Student: The target is Cob(I)yrinic acid a,c-diamide adenosyltransferase from Bacteria candidate phyla: MPKQKGLIHLYTGDGKGKTTAALGLALRAIGAGKSVAIIQFMKKGIYSEHQAIKKYRLPILIEAYGLGYYKIMGDKKPKRAHQKAAQKALQRVRDLIASKKYDLIILDEINVAIGFGLIDINEVIEVLTTGNQQPTLVLTGRRAHPQLKKIANLITEMKKIKHYFDFGQKARKGIEY

The starting design is a 73-residue minibinder: QNELIEEVEMPSLVEGESVTFRLYKDGTLKAFYSDKNGKVVAEKVSSVKGKDEEEIVDIMFSMEMEMKQELNQ

Folding the sequences together gives this model.
Amino acid sequence: MPKQKGLIHLYTGDGKGKTTAALGLALRAIGAGKSVAIIQFMKKGIYSEHQAIKKYRLPILIEAYGLGYYKIMGDKKPKRAHQKAAQKALQRVRDLIASKKYDLIILDEINVAIGFGLIDINEVIEVLTTGNQQPTLVLTGRRAHPQLKKIANLITEMKKIKHYFDFGQKARKGIEY
Amino acid sequence: QNELIEEVEMPSLVEGESVTFRLYKDGTLKAFYSDKNGKVVAEKVSSVKGKDEEEIVDIMFSMEMEMKQELNQ
């Protein structure tokens, strides 16, 4: 059977669930014997999904390249440092696509990196659309750029209806991070 | 009381336009939408008191979209 071209999935919107859906897809994919990589933009340090992958030896490559949100909550790092980190993440995605070793690549929080102006939308589009045998690519984050919506084959908008943060609940380890 | 503690400019979803956010010590967040000529054509005020960084970013993007919708009406 000829290998089918992967599709572009876009998980966006202001509701909770974007990264969780991508992680759930990753779990399904490895259960079917597929190769998965997760490249995280904006995110700094190690999250609970990194710990699970390591502890249970899940066959998922996961790498975080972010320095945190630019100028939010006391961030003092210059914009160029954040841009460099986002560019390294995008270059890693190019390398993973070129390797032809992955069936599914997740670009976690890339929409926010674009939204802060840390990475060029035209360069992202080029990475996503170059070649005829690309893996399935999943992009997450709120405020998806219209050009991403134009090229995506699947768009899921997570709409916030009710969220416990609005009533004072704080983020919890294993649930939000 | 109204001490500016941070200012960030982000590109809009419309090429050549931008949004500037100003965060104040009391948790006030002001947003200013600029057209392609650099003219401020809309503004909004919200509070981010007690919010974490993901919540603040969510509020920032929501303010941008609200201003964009108002400008298109």

Where do they meet?

Tutor: The binder's first strand runs past target Tyr70, Lys71 and Phe116, and the following loop reaches His145 and Pro146. Its first helix covers a largely hydrophobic target patch including Tyr69, Ile72 and Phe116, and forms salt bridges with target Arg142 and Arg143. All structures and binding outcomes here are computed, not measured in a lab.

Student: What does D58Y do in the binder's helix?

Tutor: Predicted binding is essentially unchanged. Binder Asp58 has a salt bridge and a backbone hydrogen bond with target Arg142. Tyrosine instead hydrogen-bonds to target Lys160 and Asp166 and lies against His163 and Phe165, while contacts shift elsewhere too. Gains and losses may cancel, and the starting design remains the current lead.

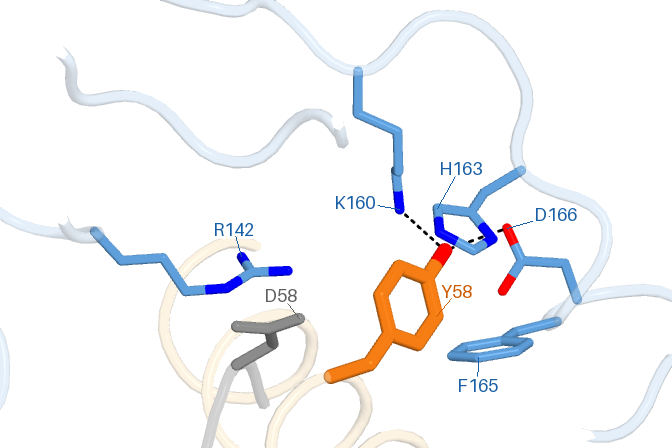
D58Y is shown with the old side chain gray, the new one orange, and target Arg142, Lys160, His163, Phe165 and Asp166 blue. Here and below, any dashes link polar atoms that lie close in one sampled model; the description keeps to bonds found in a majority of the models.

Student: And L13Y, in the loop?

Tutor: It comes out about level in the prediction and is not kept. Tyrosine retains leucine's contacts with target Arg143, His145 and Pro146, reaches Ile114 and Gly115, and hydrogen-bonds to Arg143 and the Gly115 backbone. Extra contacts need not make a better design.

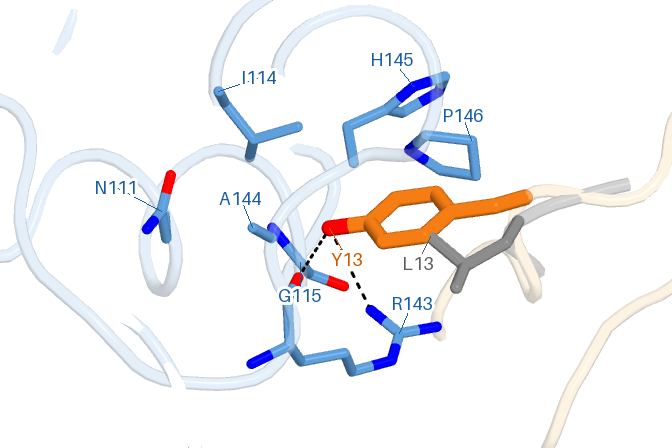
L13Y is shown among target Ile114, Gly115, Arg143, His145 and Pro146.

Student: What about P11L, in the first strand?

Tutor: That change is computed to be unfavorable. Binder Pro11 rests against target Gly117 and makes a backbone hydrogen bond with Arg143. With leucine, the binder cannot be placed reliably, so there are no new contacts to interpret. Proline's rigid ring may help shape this stretch.

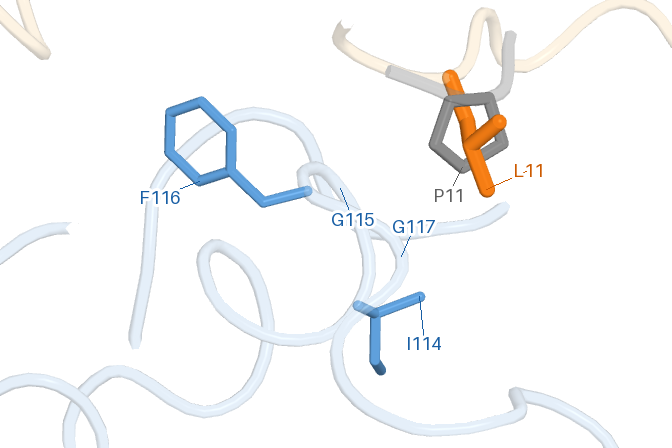
P11L is shown beside target Ile114, Gly115, Phe116 and Gly117.

Student: How does L23F fare, in the second strand?

Tutor: Predicted binding is improved, and this variant becomes the current lead. Binder Leu23 has no consistent contact with the target, whereas phenylalanine reaches target Ile72. The larger ring probably extends the hydrophobic cover that binder Ile56 and Met60 already give that residue.

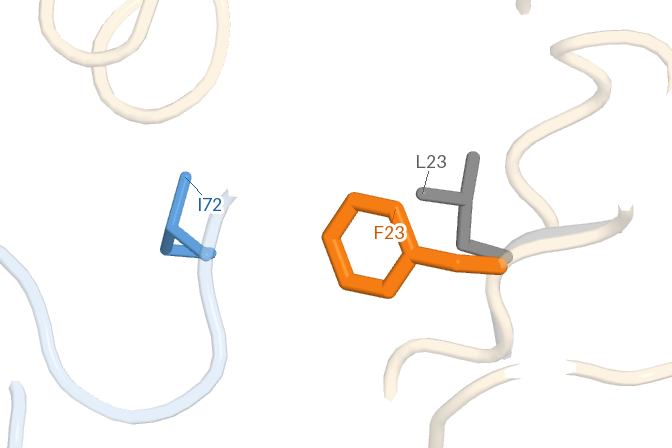
L23F is shown with target Ile72.

Student: What happens with F23L/I59F?

Tutor: It comes out far behind in the prediction, so Phe23 stays. Restoring leucine gives up the contact with target Ile72. In the helix, binder Ile59 only grazes target Arg142, and phenylalanine there finds no lasting partner. Binder Phe61 also loses target Phe116. Both hydrophobic losses plausibly contribute.

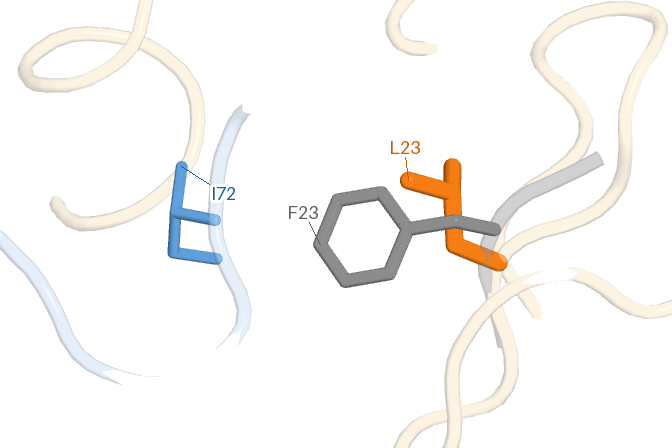
F23L is shown with target Ile72.

Student: And L13R/E53L?

Tutor: Predicted binding is greatly reduced. In the current lead, Leu13 touches target Arg143, His145 and Pro146, while Glu53 in the helix touches target Tyr69, Ile72 and Met73. The variant has no dependable placement. The new arginine might be repelled by target Arg143, but neither change is tested alone.

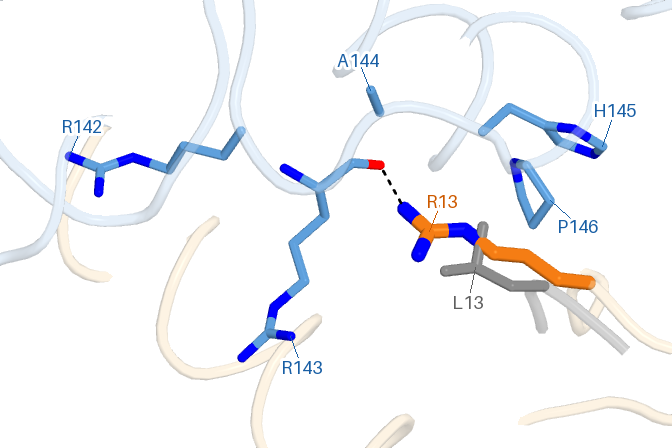
L13R is shown near target Arg142, Arg143, His145 and Pro146.

Student: What about E55L/V57Y, both in the helix?

Tutor: The pair is computed to be unfavorable. Binder position 55 touches target Phe165 either way. Binder Val57 sits against target Tyr69 and Phe116; tyrosine keeps both, adds Ile72 and Val112, and hydrogen-bonds to the Tyr70 backbone. However, binder Met60 loses target Ile72, and binder Glu7 loses its backbone hydrogen bond with target Lys71. The bulky ring may gain its contacts by displacing others.

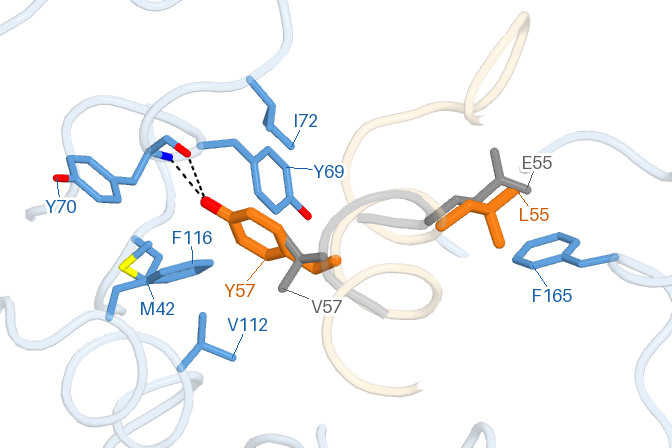
V57Y and E55L are shown with target Tyr69, Tyr70, Ile72, Val112, Phe116 and Phe165.

Student: How does M10I/E53A compare?

Tutor: It comes out ahead in the prediction, and both changes join Phe23 in the current lead. In the first strand, isoleucine touches target Phe116 as methionine does. Alanine keeps target Tyr69 but gives up Ile72 and Met73. The contacts alone don't explain the gain. Beta-branched isoleucine suits a strand, and removing a charge beside a hydrophobic patch could help, but the credit cannot be divided.

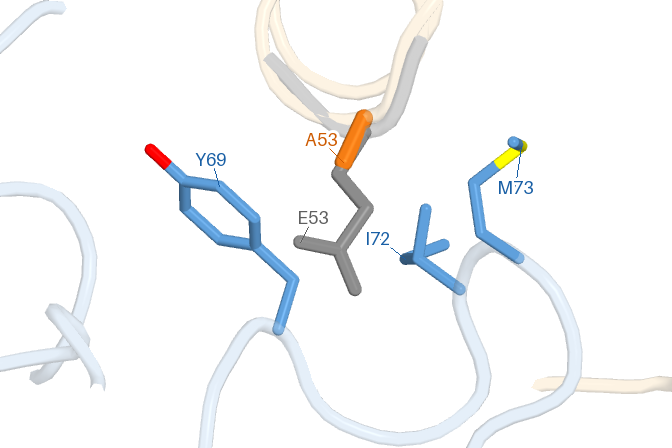
E53A is shown with target Tyr69, Ile72 and Met73.

Student: What does E55Q/D58L do?

Tutor: Predicted binding is reduced. Glutamine preserves the contact with target Phe165. Leucine lies against target Asp14 and Arg142, but aspartate's salt bridge and backbone hydrogen bond with Arg142 are gone, and binder Phe61 loses target Gly115. Losing those polar bonds may matter when nothing replaces them; in D58Y, tyrosine makes new hydrogen bonds.

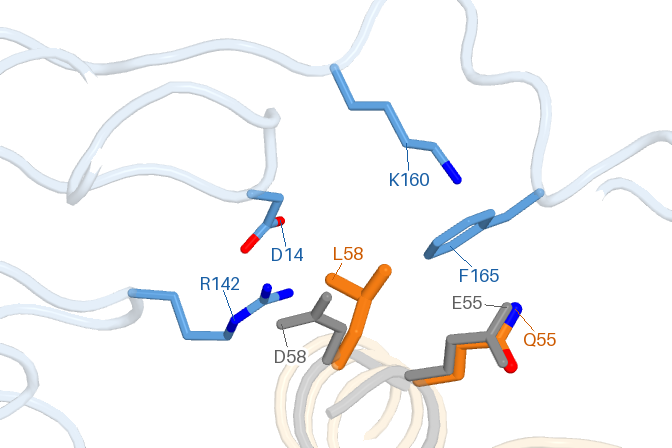
D58L and E55Q are shown with target Asp14, Arg142, Lys160 and Phe165.

Student: And I10N/P11K, in the first strand?

Tutor: This variant is computed to be strongly unfavorable. Asparagine still touches target Phe116, but a polar amide is probably a poorer partner for that ring than isoleucine. Lysine keeps the backbone hydrogen bond with target Arg143 but loses proline's contact with Gly117, and adds positive charge near that arginine. Binder Phe61 also separates from target Phe116. Either change could be responsible.

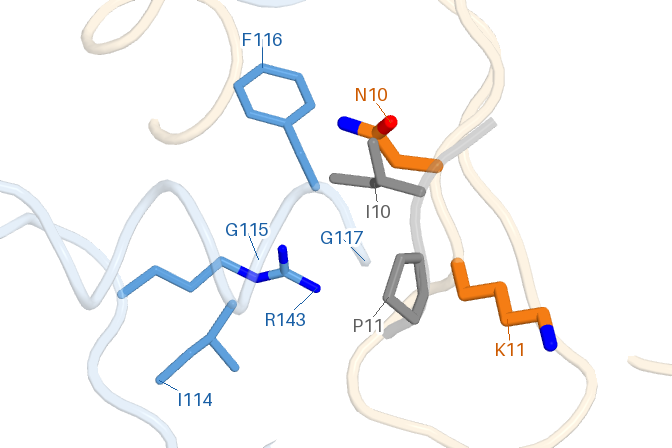
P11K and I10N are shown with target Ile114, Gly115, Phe116, Gly117 and Arg143.

Student: What about E7Q?

Tutor: Predicted binding is about the same, so the binder keeps Glu7. Both residues make the backbone hydrogen bond with target Lys71, which suggests that this side chain's charge matters little.

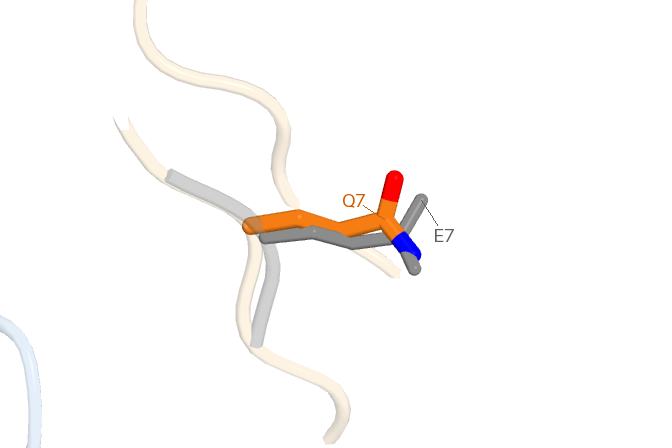
E7Q is shown with no target residue close enough to be drawn.

Student: How does F61M/S62D fare, further along the helix?

Tutor: It comes out behind in the prediction. Binder Phe61 spans target Val112, Gly115, Phe116, Arg142 and Arg143. Methionine keeps only the arginines, adding a backbone hydrogen bond with Arg143. Binder Ser62 just brushes target Arg142; aspartate forms a salt bridge there but also approaches the negative charge of target Asp14. Lost aromatic packing, repulsion or both may outweigh the new bonds.

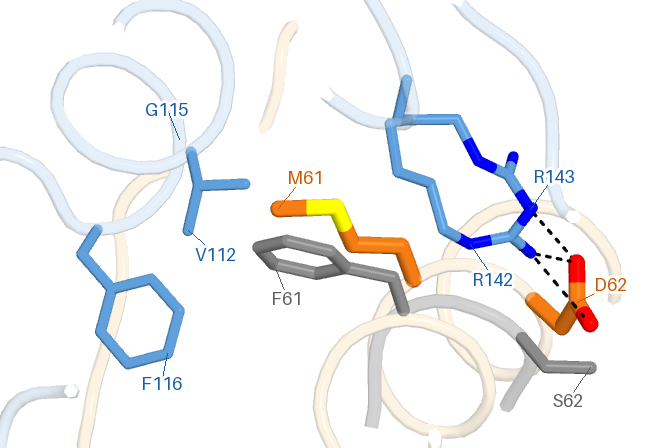
F61M and S62D are shown with target Val112, Gly115, Phe116, Arg142 and Arg143.

Student: And A53M/F61E?

Tutor: Predicted binding is sharply reduced. In the current lead, Ala53 touches target Tyr69 and Phe61 lies between target Phe116 and the arginines, but the variant yields no trustworthy complex. Putting a carboxylate against that partly hydrophobic surface is a likely cost, though methionine may contribute too.

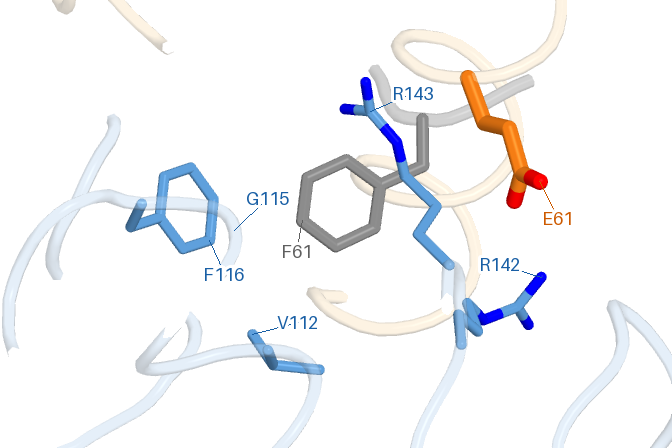
F61E is shown among target Val112, Gly115, Phe116, Arg142 and Arg143.

Student: What does E54H/E64Y do in the helix?

Tutor: It is computed to be unfavorable. Histidine removes a negative charge near target Glu109 and adds a hydrogen bond to the existing contact with Tyr69. Binder Ser62 gains one to target Arg142. But tyrosine merely rests against target Arg143, where binder Glu64 makes a salt bridge. That loss may outweigh the gains, although the changes are not separated.

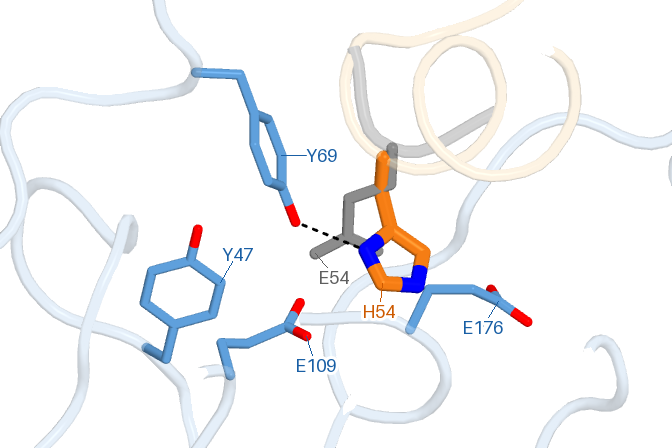
E54H is shown with target Tyr47, Tyr69, Glu109 and Glu176.

Student: What about L13P/M65E?

Tutor: Predicted binding is improved, and both changes enter the current lead. Proline touches target Arg143, His145 and Pro146, as leucine does, and neither residue at binder helix position 65 keeps a consistent target contact. Binder Ser62 gains a hydrogen bond to target Arg142, while binder Glu54 and Asp58 lose packing against target Tyr69 and Arg142, respectively. Proline may stiffen the loop, and glutamate may suit an exposed position, but the contacts don't settle it.

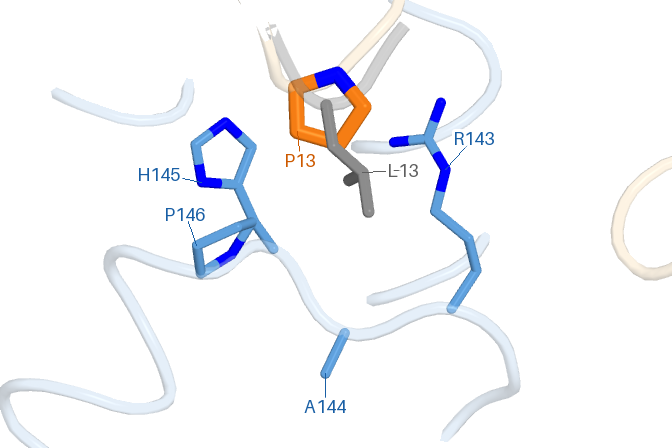
L13P is shown with target Arg143, Ala144, His145 and Pro146.

Student: Which design is best overall?

Tutor: The one carrying M10I/L13P/L23F/E53A/M65E, which comes out far ahead of the start in the prediction and has a confidently modelled interface: QNELIEEVEIPSPVEGESVTFRFYKDGTLKAFYSDKNGKVVAEKVSSVKGKDAEEIVDIMFSMEEEMKQELNQ

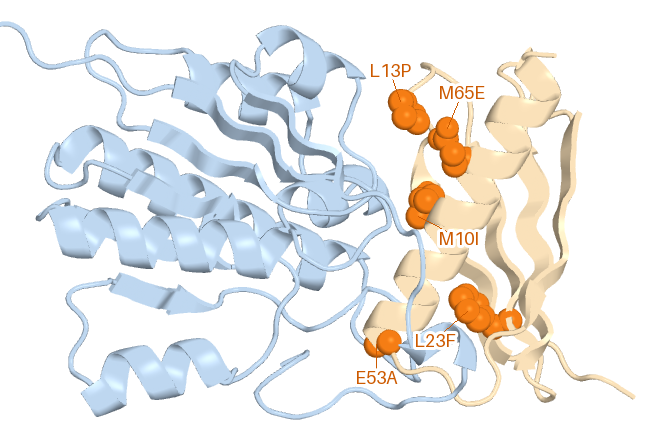
The whole final complex is shown with the target pale blue, the binder pale orange, and side chains that differ from the start as orange spheres.

Student: So what does this target want from a binder?

Tutor: The predictions favor hydrophobic cover over target Tyr69, Ile72 and Phe116. On the binder, that means aromatic Phe61 and Phe23, compact Val57, and nonpolar Ile10, Ile56 and Met60. Of the retained changes, only L23F shows its benefit alone; Ile10 comes paired with Ala53, and Pro13 with Glu65.

Around that patch, they favor acidic binder Asp58 and Glu64 facing target Arg142 and Arg143, although tyrosine is tolerated at 58. Backbone hydrogen bonds tie binder positions 7 and 11 to target Lys71 and Arg143, with proline preferred at 11.

The things to avoid, mostly inferred from paired changes, are replacing binder Pro11 or Phe61, adding bulky rings at 57 or 59, putting a polar residue at 10, placing positive charge near target Arg143, and trading a salt bridge for packing alone.